Scientist: The target is general secretion pathway protein GspB from Burkholderiales: MYAQAELPAEVQKDLPKLAISGGVHSENAAQRMLVVGGQVLSEGAEVAPGVVLEQIRAGTAVLRFRGYRYSVGY

The starting antibody Fv, with each chain numbered sequentially, is: VH: EVQLLESGGGLVQPGGSLRLSCAASGFTSSYYLVSWVRQAPGKGLEWVSAILVFVGETYYADSVKGRFTISRDNSKNTLYLQMNSLRDEDTAVYYCAKRDLGPDVDKIMDWGQGTLVTVSS VL: DIQMTQSPSSLSASVGDRVTITCQASQDILNFLNWYQQRPGKAPKLLIFEATSLKTGVPSRFSGSGSGTDFTFTISSLQPEDIATYYCQQILRFRTTFGQGTKLEIK

Modelled complex:
């Protein structure tokens, strides 16, 4: 799994900017959420074209784009 | 129309405690954030705390963490800010403010009128 | 936290002048920037949200511009009733932060 800055340059160039406001981690998966662009999103949601929110961890989110998994802080 | 009413301000000695209330009405959204923002006399605006209401997740500024607790009363749409171990620098007008979350929601806060907390010997 | 640096801290201008206040964010906040007017003893009043959008009922002499990290607030022709302190706010993060404020006075 990559830090965002470790992604290939051509992938970083095409990566959408995400307006991440914050998130909630819980041992109860139904309570996990990330707020992006004002929207409340759960694991599995498409947060931007081609970008899928794969997992919400405490303080970080795991995203998938073009087959790469990378992490962002929230 | 969203309406916010703060109460519970007053005069308290250093080291003392005080609980502020924020009564919210006009609430229709599934998700919203309530924040406390304060302003010391002659100073700027400072964010203090927030709660993501239906989830109960809480957030605190470093200056108040461990001393202040934000909470909610499920039965009355009332939010609280419990302030313990108060210091002179906590003297301020305290505002509660509400922000709705959603894809088509304007990115704004609705503010209450404020309640004054004075920490003085 | 995202720091908001506002300039100038105070400003004196004449009625009819064009007034400009700037705000810089320590990291990219897209268009998640609000501008407030605050008169003494009152809660802040929202003038502009999402960097450029004028709140309903706010006079058209107020405007905002910018995105990313650099933002500008403008009063095109200063009026006597515009005496106030003005604040920018980033509202991207739940941990919202404000500029230090600009105290505006009329000569």

How does it sit?

Colleague: Every structure and binding effect here is computed, not measured. The light chain lies along target K17 to G22 and reaches V35. Heavy CDR-H1 and CDR-H2 cover target V24, M33 and V40, while CDR-H3 meets G38 and Q39.

Scientist: Light D28 forms a salt bridge with target K17. What does D28W do?

Colleague: Predicted affinity falls sharply, and no reliable pose emerges. Tryptophan cannot pair with lysine's charge as aspartate does, which probably explains the loss.

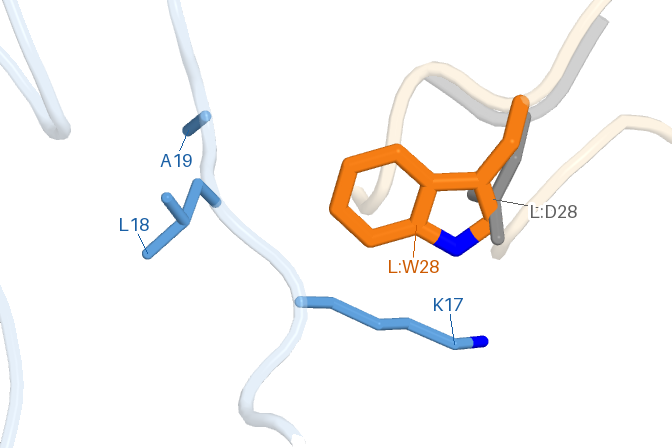
Light D28W overlaid on the parent's pose near target K17, L18 and A19, with the old side chain gray, the new one orange and target residues blue. Each close-up shows one of several predicted models, with close polar atoms joined by dashes; only those that persist from model to model count as bonds in the text.

Scientist: Light L92 rests on target A19, and its backbone hydrogen-bonds to S21. How about L92R?

Colleague: It is predicted to be very harmful, leaving the placement uncertain. A long, charged side chain may fit poorly against alanine's methyl group.

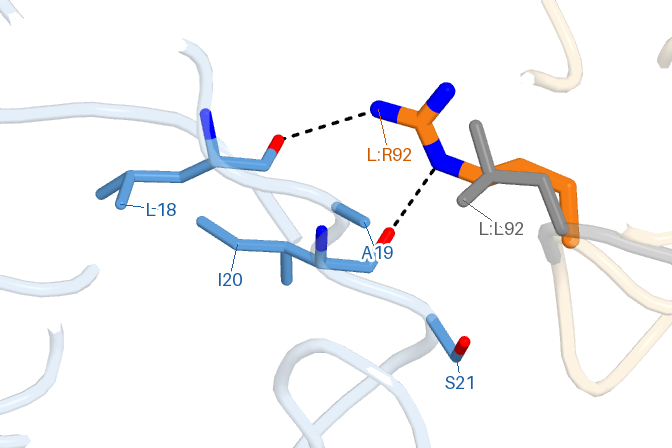
Light L92R beside target A19, I20 and S21.

Scientist: Heavy L101 only grazes target V35, G38 and V40. And L101F?

Colleague: This variant is predicted to bind more tightly and becomes the parent. The ring packs against all three, probably filling a nonpolar patch that leucine hardly reaches. Light F32 also gains target G37. The gain comes despite looser contact between heavy P103 and Q39, and the loss of hydrogen bonds from heavy Y59 to G23 and light F94 to S21.

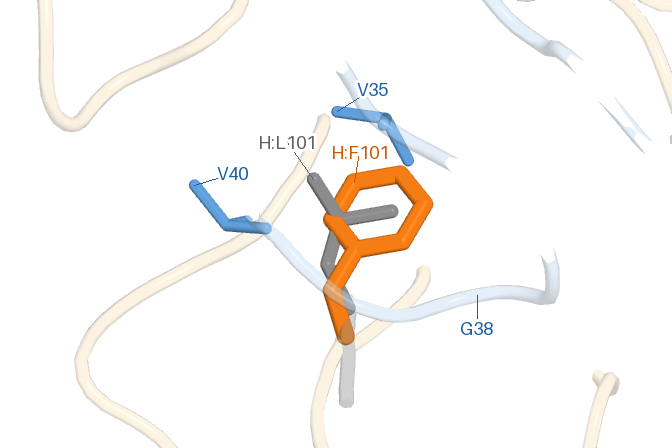
Heavy L101F with target V35, G38 and V40.

Scientist: Next door, heavy G102 makes a backbone hydrogen bond with target G38. What about G102N?

Colleague: Predicted affinity drops steeply, with no trustworthy pose. Such a close backbone approach may need glycine's small size or flexibility.

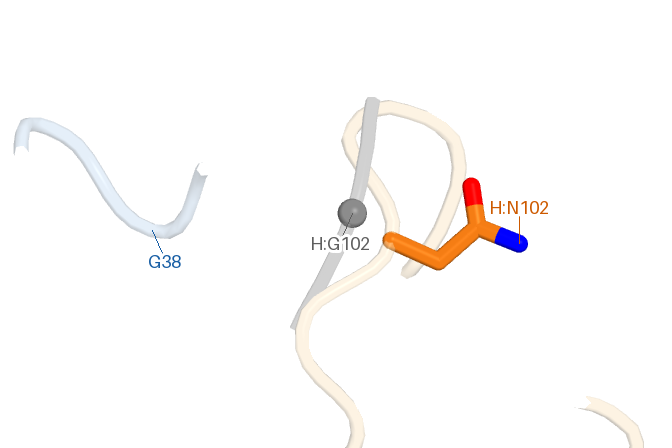
Heavy G102N beside target G38.

Scientist: Suppose heavy P103K comes with light F94L. The proline brushes target Q39, and the phenylalanine lies on S21, G22 and V35.

Colleague: The pair is far inferior by the score and cannot be placed confidently. Losing proline's rigidity or the ring's broad surface could matter, but the effects cannot be separated.

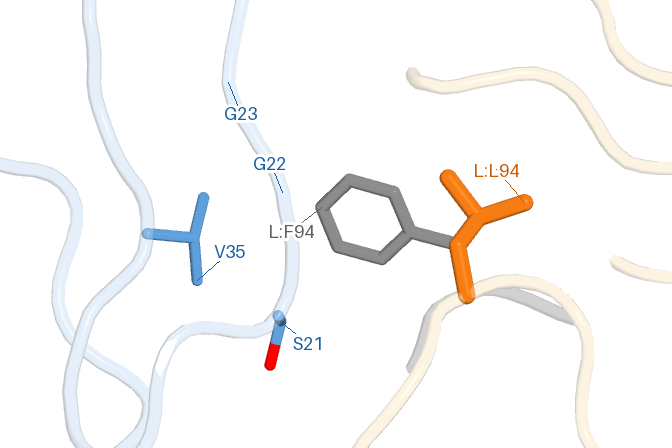
Light F94L overlaid on the parent's pose near target S21, G22, G23 and V35.

Scientist: Heavy R99 makes only glancing contact with target S21 and G38. How does R99S fare?

Colleague: It is predicted to bind much more weakly, without a dependable pose. Those slight contacts don't explain it; arginine might support the loop's shape.

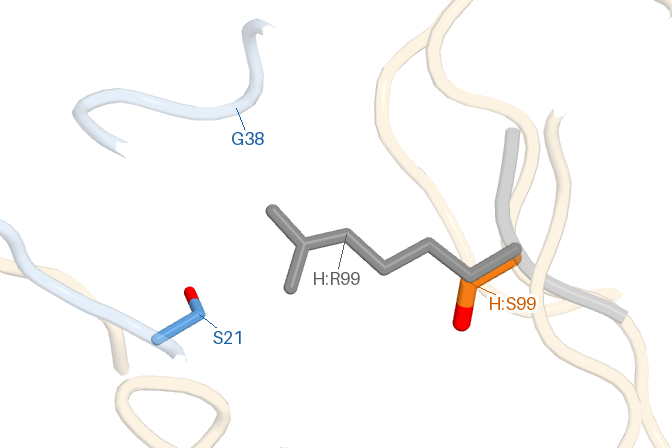
Heavy R99S overlaid on the parent's pose near target S21 and G38.

Scientist: What if heavy F101, on target V35, G38 and V40, changes through F101Q?

Colleague: Predicted affinity plunges, and the pose becomes uncertain. With phenylalanine ahead of leucine and glutamine far behind the ring, this patch seems to want a large nonpolar surface.

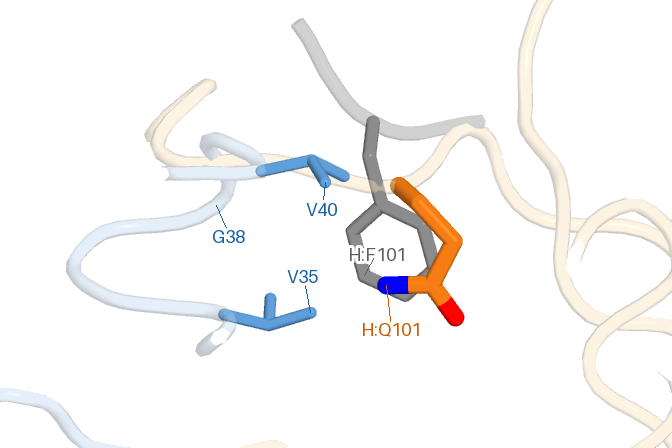
Heavy F101Q overlaid on the parent's pose near target V35, G38 and V40.

Scientist: Heavy L52 just reaches target V24. What comes of L52M?

Colleague: That is predicted to be harmful. Methionine packs against target M33 instead, so a new contact alone guarantees nothing. Its greater flexibility may carry a cost.

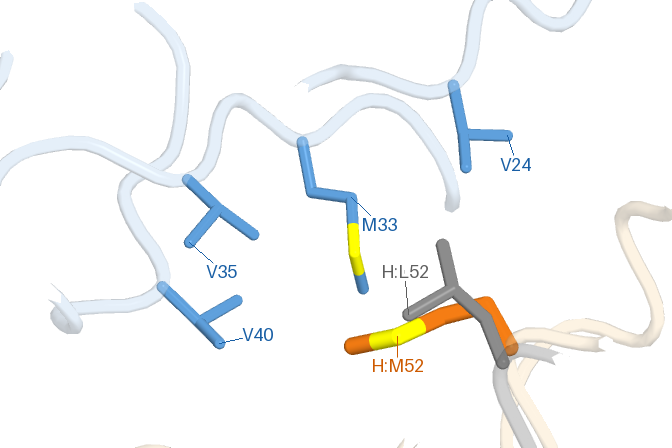
Heavy L52M among target V24, M33, V35 and V40.

Scientist: And heavy V55I, where valine sits against target V24 and M33?

Colleague: It is predicted to be harmless, with no real gain, so the parent stays. Isoleucine touches the same residues, and its extra carbon apparently adds little.

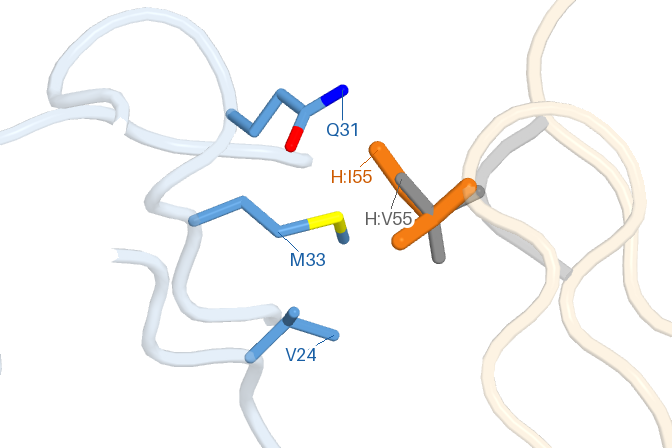
Heavy V55I near target V24, Q31 and M33.

Scientist: In the parent, heavy Y31 leans on target V40 and heavy P103 skims Q39. What about Y31W with P103S?

Colleague: Together they are predicted to bind far more weakly. Tryptophan adds target M33 and serine still skims Q39, so the contacts offer no explanation. Both variants that replace P103 lose heavily, hinting that proline shapes the loop, but each carries another mutation.

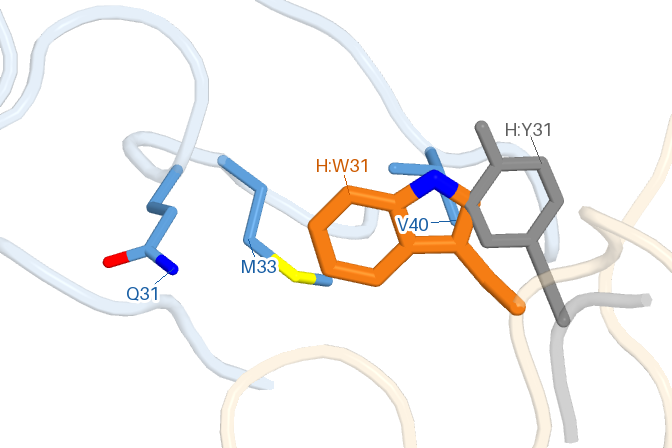
Heavy Y31W near target Q31, M33 and V40.

Scientist: Back to light L92, with its side chain on target A19 and backbone bonded to S21. What does L92A give?

Colleague: Predicted affinity falls. Alanine keeps that bond and adds a backbone bond to S21, as does light F94, while heavy L52 gains target M33. But the A19 packing disappears, and it seems to outweigh those additions.

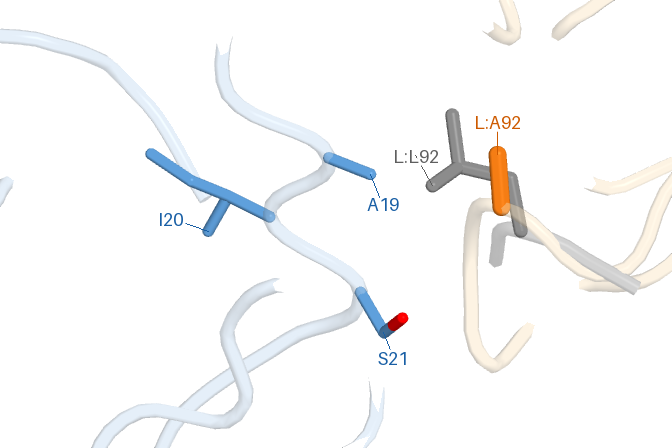
Light L92A beside target A19, I20 and S21.

Scientist: And light L92Q, replacing the same leucine?

Colleague: It is greatly inferior by the score. Glutamine retains the S21 bond and bonds to target I20's backbone, and heavy L52 again reaches M33. Yet A19 packing is lost here too, suggesting that polar contacts substitute poorly for leucine.

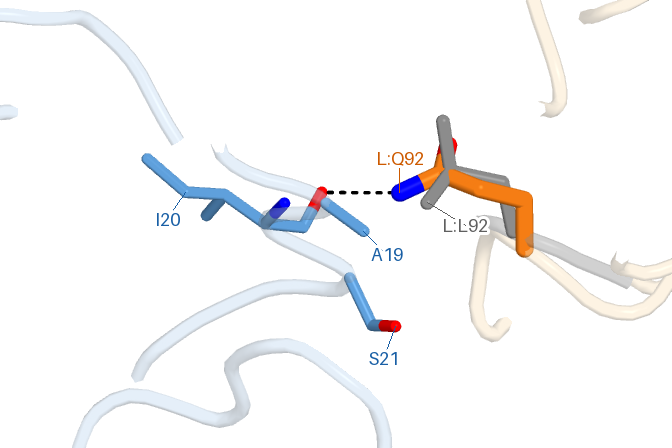
Light L92Q beside target A19, I20 and S21.

Scientist: What if light L92Q is paired with light L30H? L30 packs against target K17 and A19.

Colleague: Predicted affinity falls relative to the parent, though less than with L92Q alone. Histidine keeps A19 but loses K17, and heavy L52 touches M33. Glutamine keeps both hydrogen bonds and now packs on A19, which may soften the loss. L30H by itself is untested.

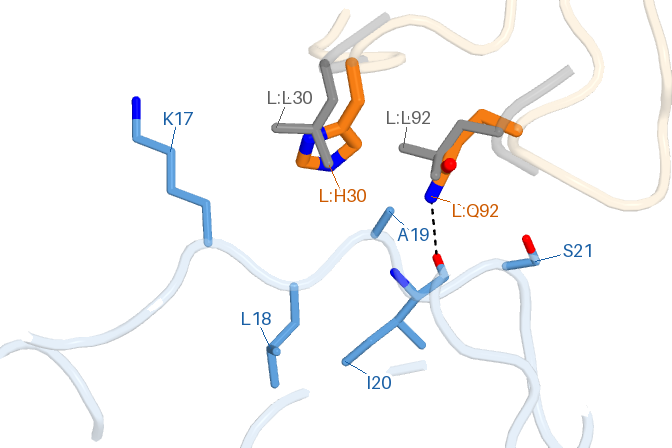
Light L92Q and L30H along target K17 to S21.

Scientist: Heavy Y31 touches target V40, and heavy E57 touches V24. How do Y31K and E57K do together?

Colleague: They are predicted to be helpful, and this variant becomes the parent. Each lysine keeps the old contact, plausibly through its hydrocarbon stem. No new salt bridge appears, so the contacts don't explain the gain, and neither mutation can be credited individually.

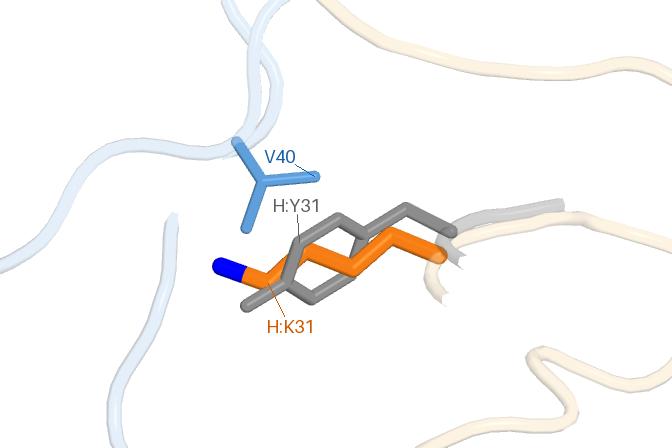
Heavy Y31K beside target V40.

Scientist: How about heavy R99Y with light F32I? R99 lightly touches target S21 and G38, while F32 covers A19 and G37.

Colleague: Predicted affinity falls a long way. Tyrosine merely grazes G38, and isoleucine moves to S21. Heavy V55 gains Q31, and light L92 and R93 add S21 contacts. However, heavy K57 loses V24, heavy F101 loses G38, and heavy G102's backbone bond breaks. CDR-H3 seems to be displaced, though either mutation could be responsible.

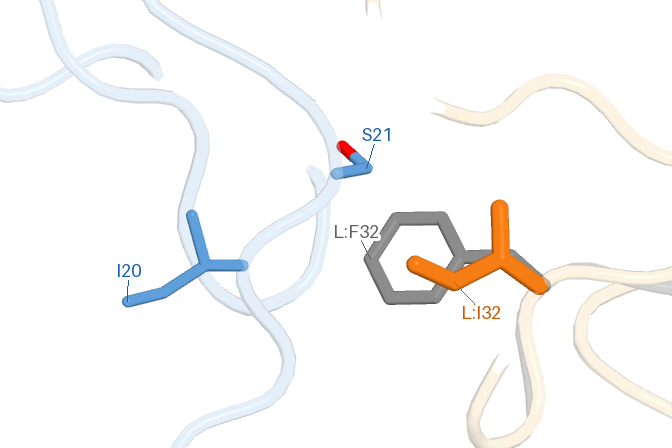
Light F32I near target I20 and S21, with the parent overlaid on the variant's pose.

Scientist: Which design comes out best overall?

Colleague: The one carrying heavy Y31K, E57K and L101F: VH: EVQLLESGGGLVQPGGSLRLSCAASGFTSSKYLVSWVRQAPGKGLEWVSAILVFVGKTYYADSVKGRFTISRDNSKNTLYLQMNSLRDEDTAVYYCAKRDFGPDVDKIMDWGQGTLVTVSS VL: DIQMTQSPSSLSASVGDRVTITCQASQDILNFLNWYQQRPGKAPKLLIFEATSLKTGVPSRFSGSGSGTDFTFTISSLQPEDIATYYCQQILRFRTTFGQGTKLEIK

It is predicted to bind far more tightly than the start, with moderate confidence in its interface.

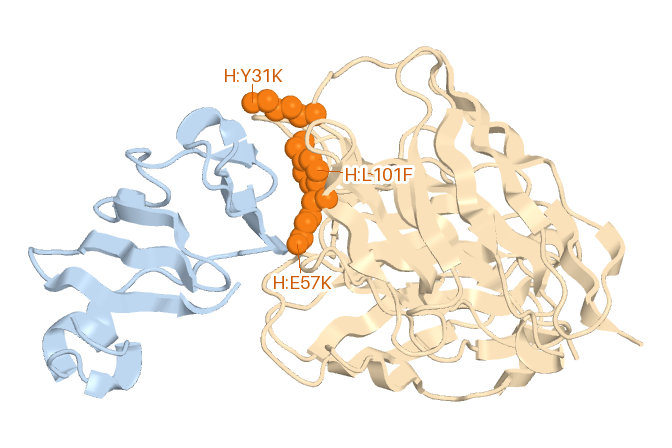
The final complex, with the target pale blue, the binder pale orange and side chains that differ from the start as orange spheres.

Scientist: So what does this target want from a binder?

Colleague: The predictions favor an aromatic ring at heavy 101 over target V35, G38 and V40, followed by glycine at heavy 102 for the backbone bond to G38. On the light chain, they favor aspartate at 28 opposite target K17 and leucine at 92 against A19. Light L30, F32, R93 and F94 complete that side, though none is changed alone.

Heavy L52 and F54 cover target M33, and heavy 55 accepts valine or isoleucine. Lysines at heavy 31 and 57 are favored as a pair. Heavy R99 is worth keeping despite its slight contact, and possibly P103 too. The predictions argue against glutamine at heavy 101, methionine at heavy 52, losing the K17 salt bridge, and trading nonpolar packing on A19 for extra hydrogen bonds.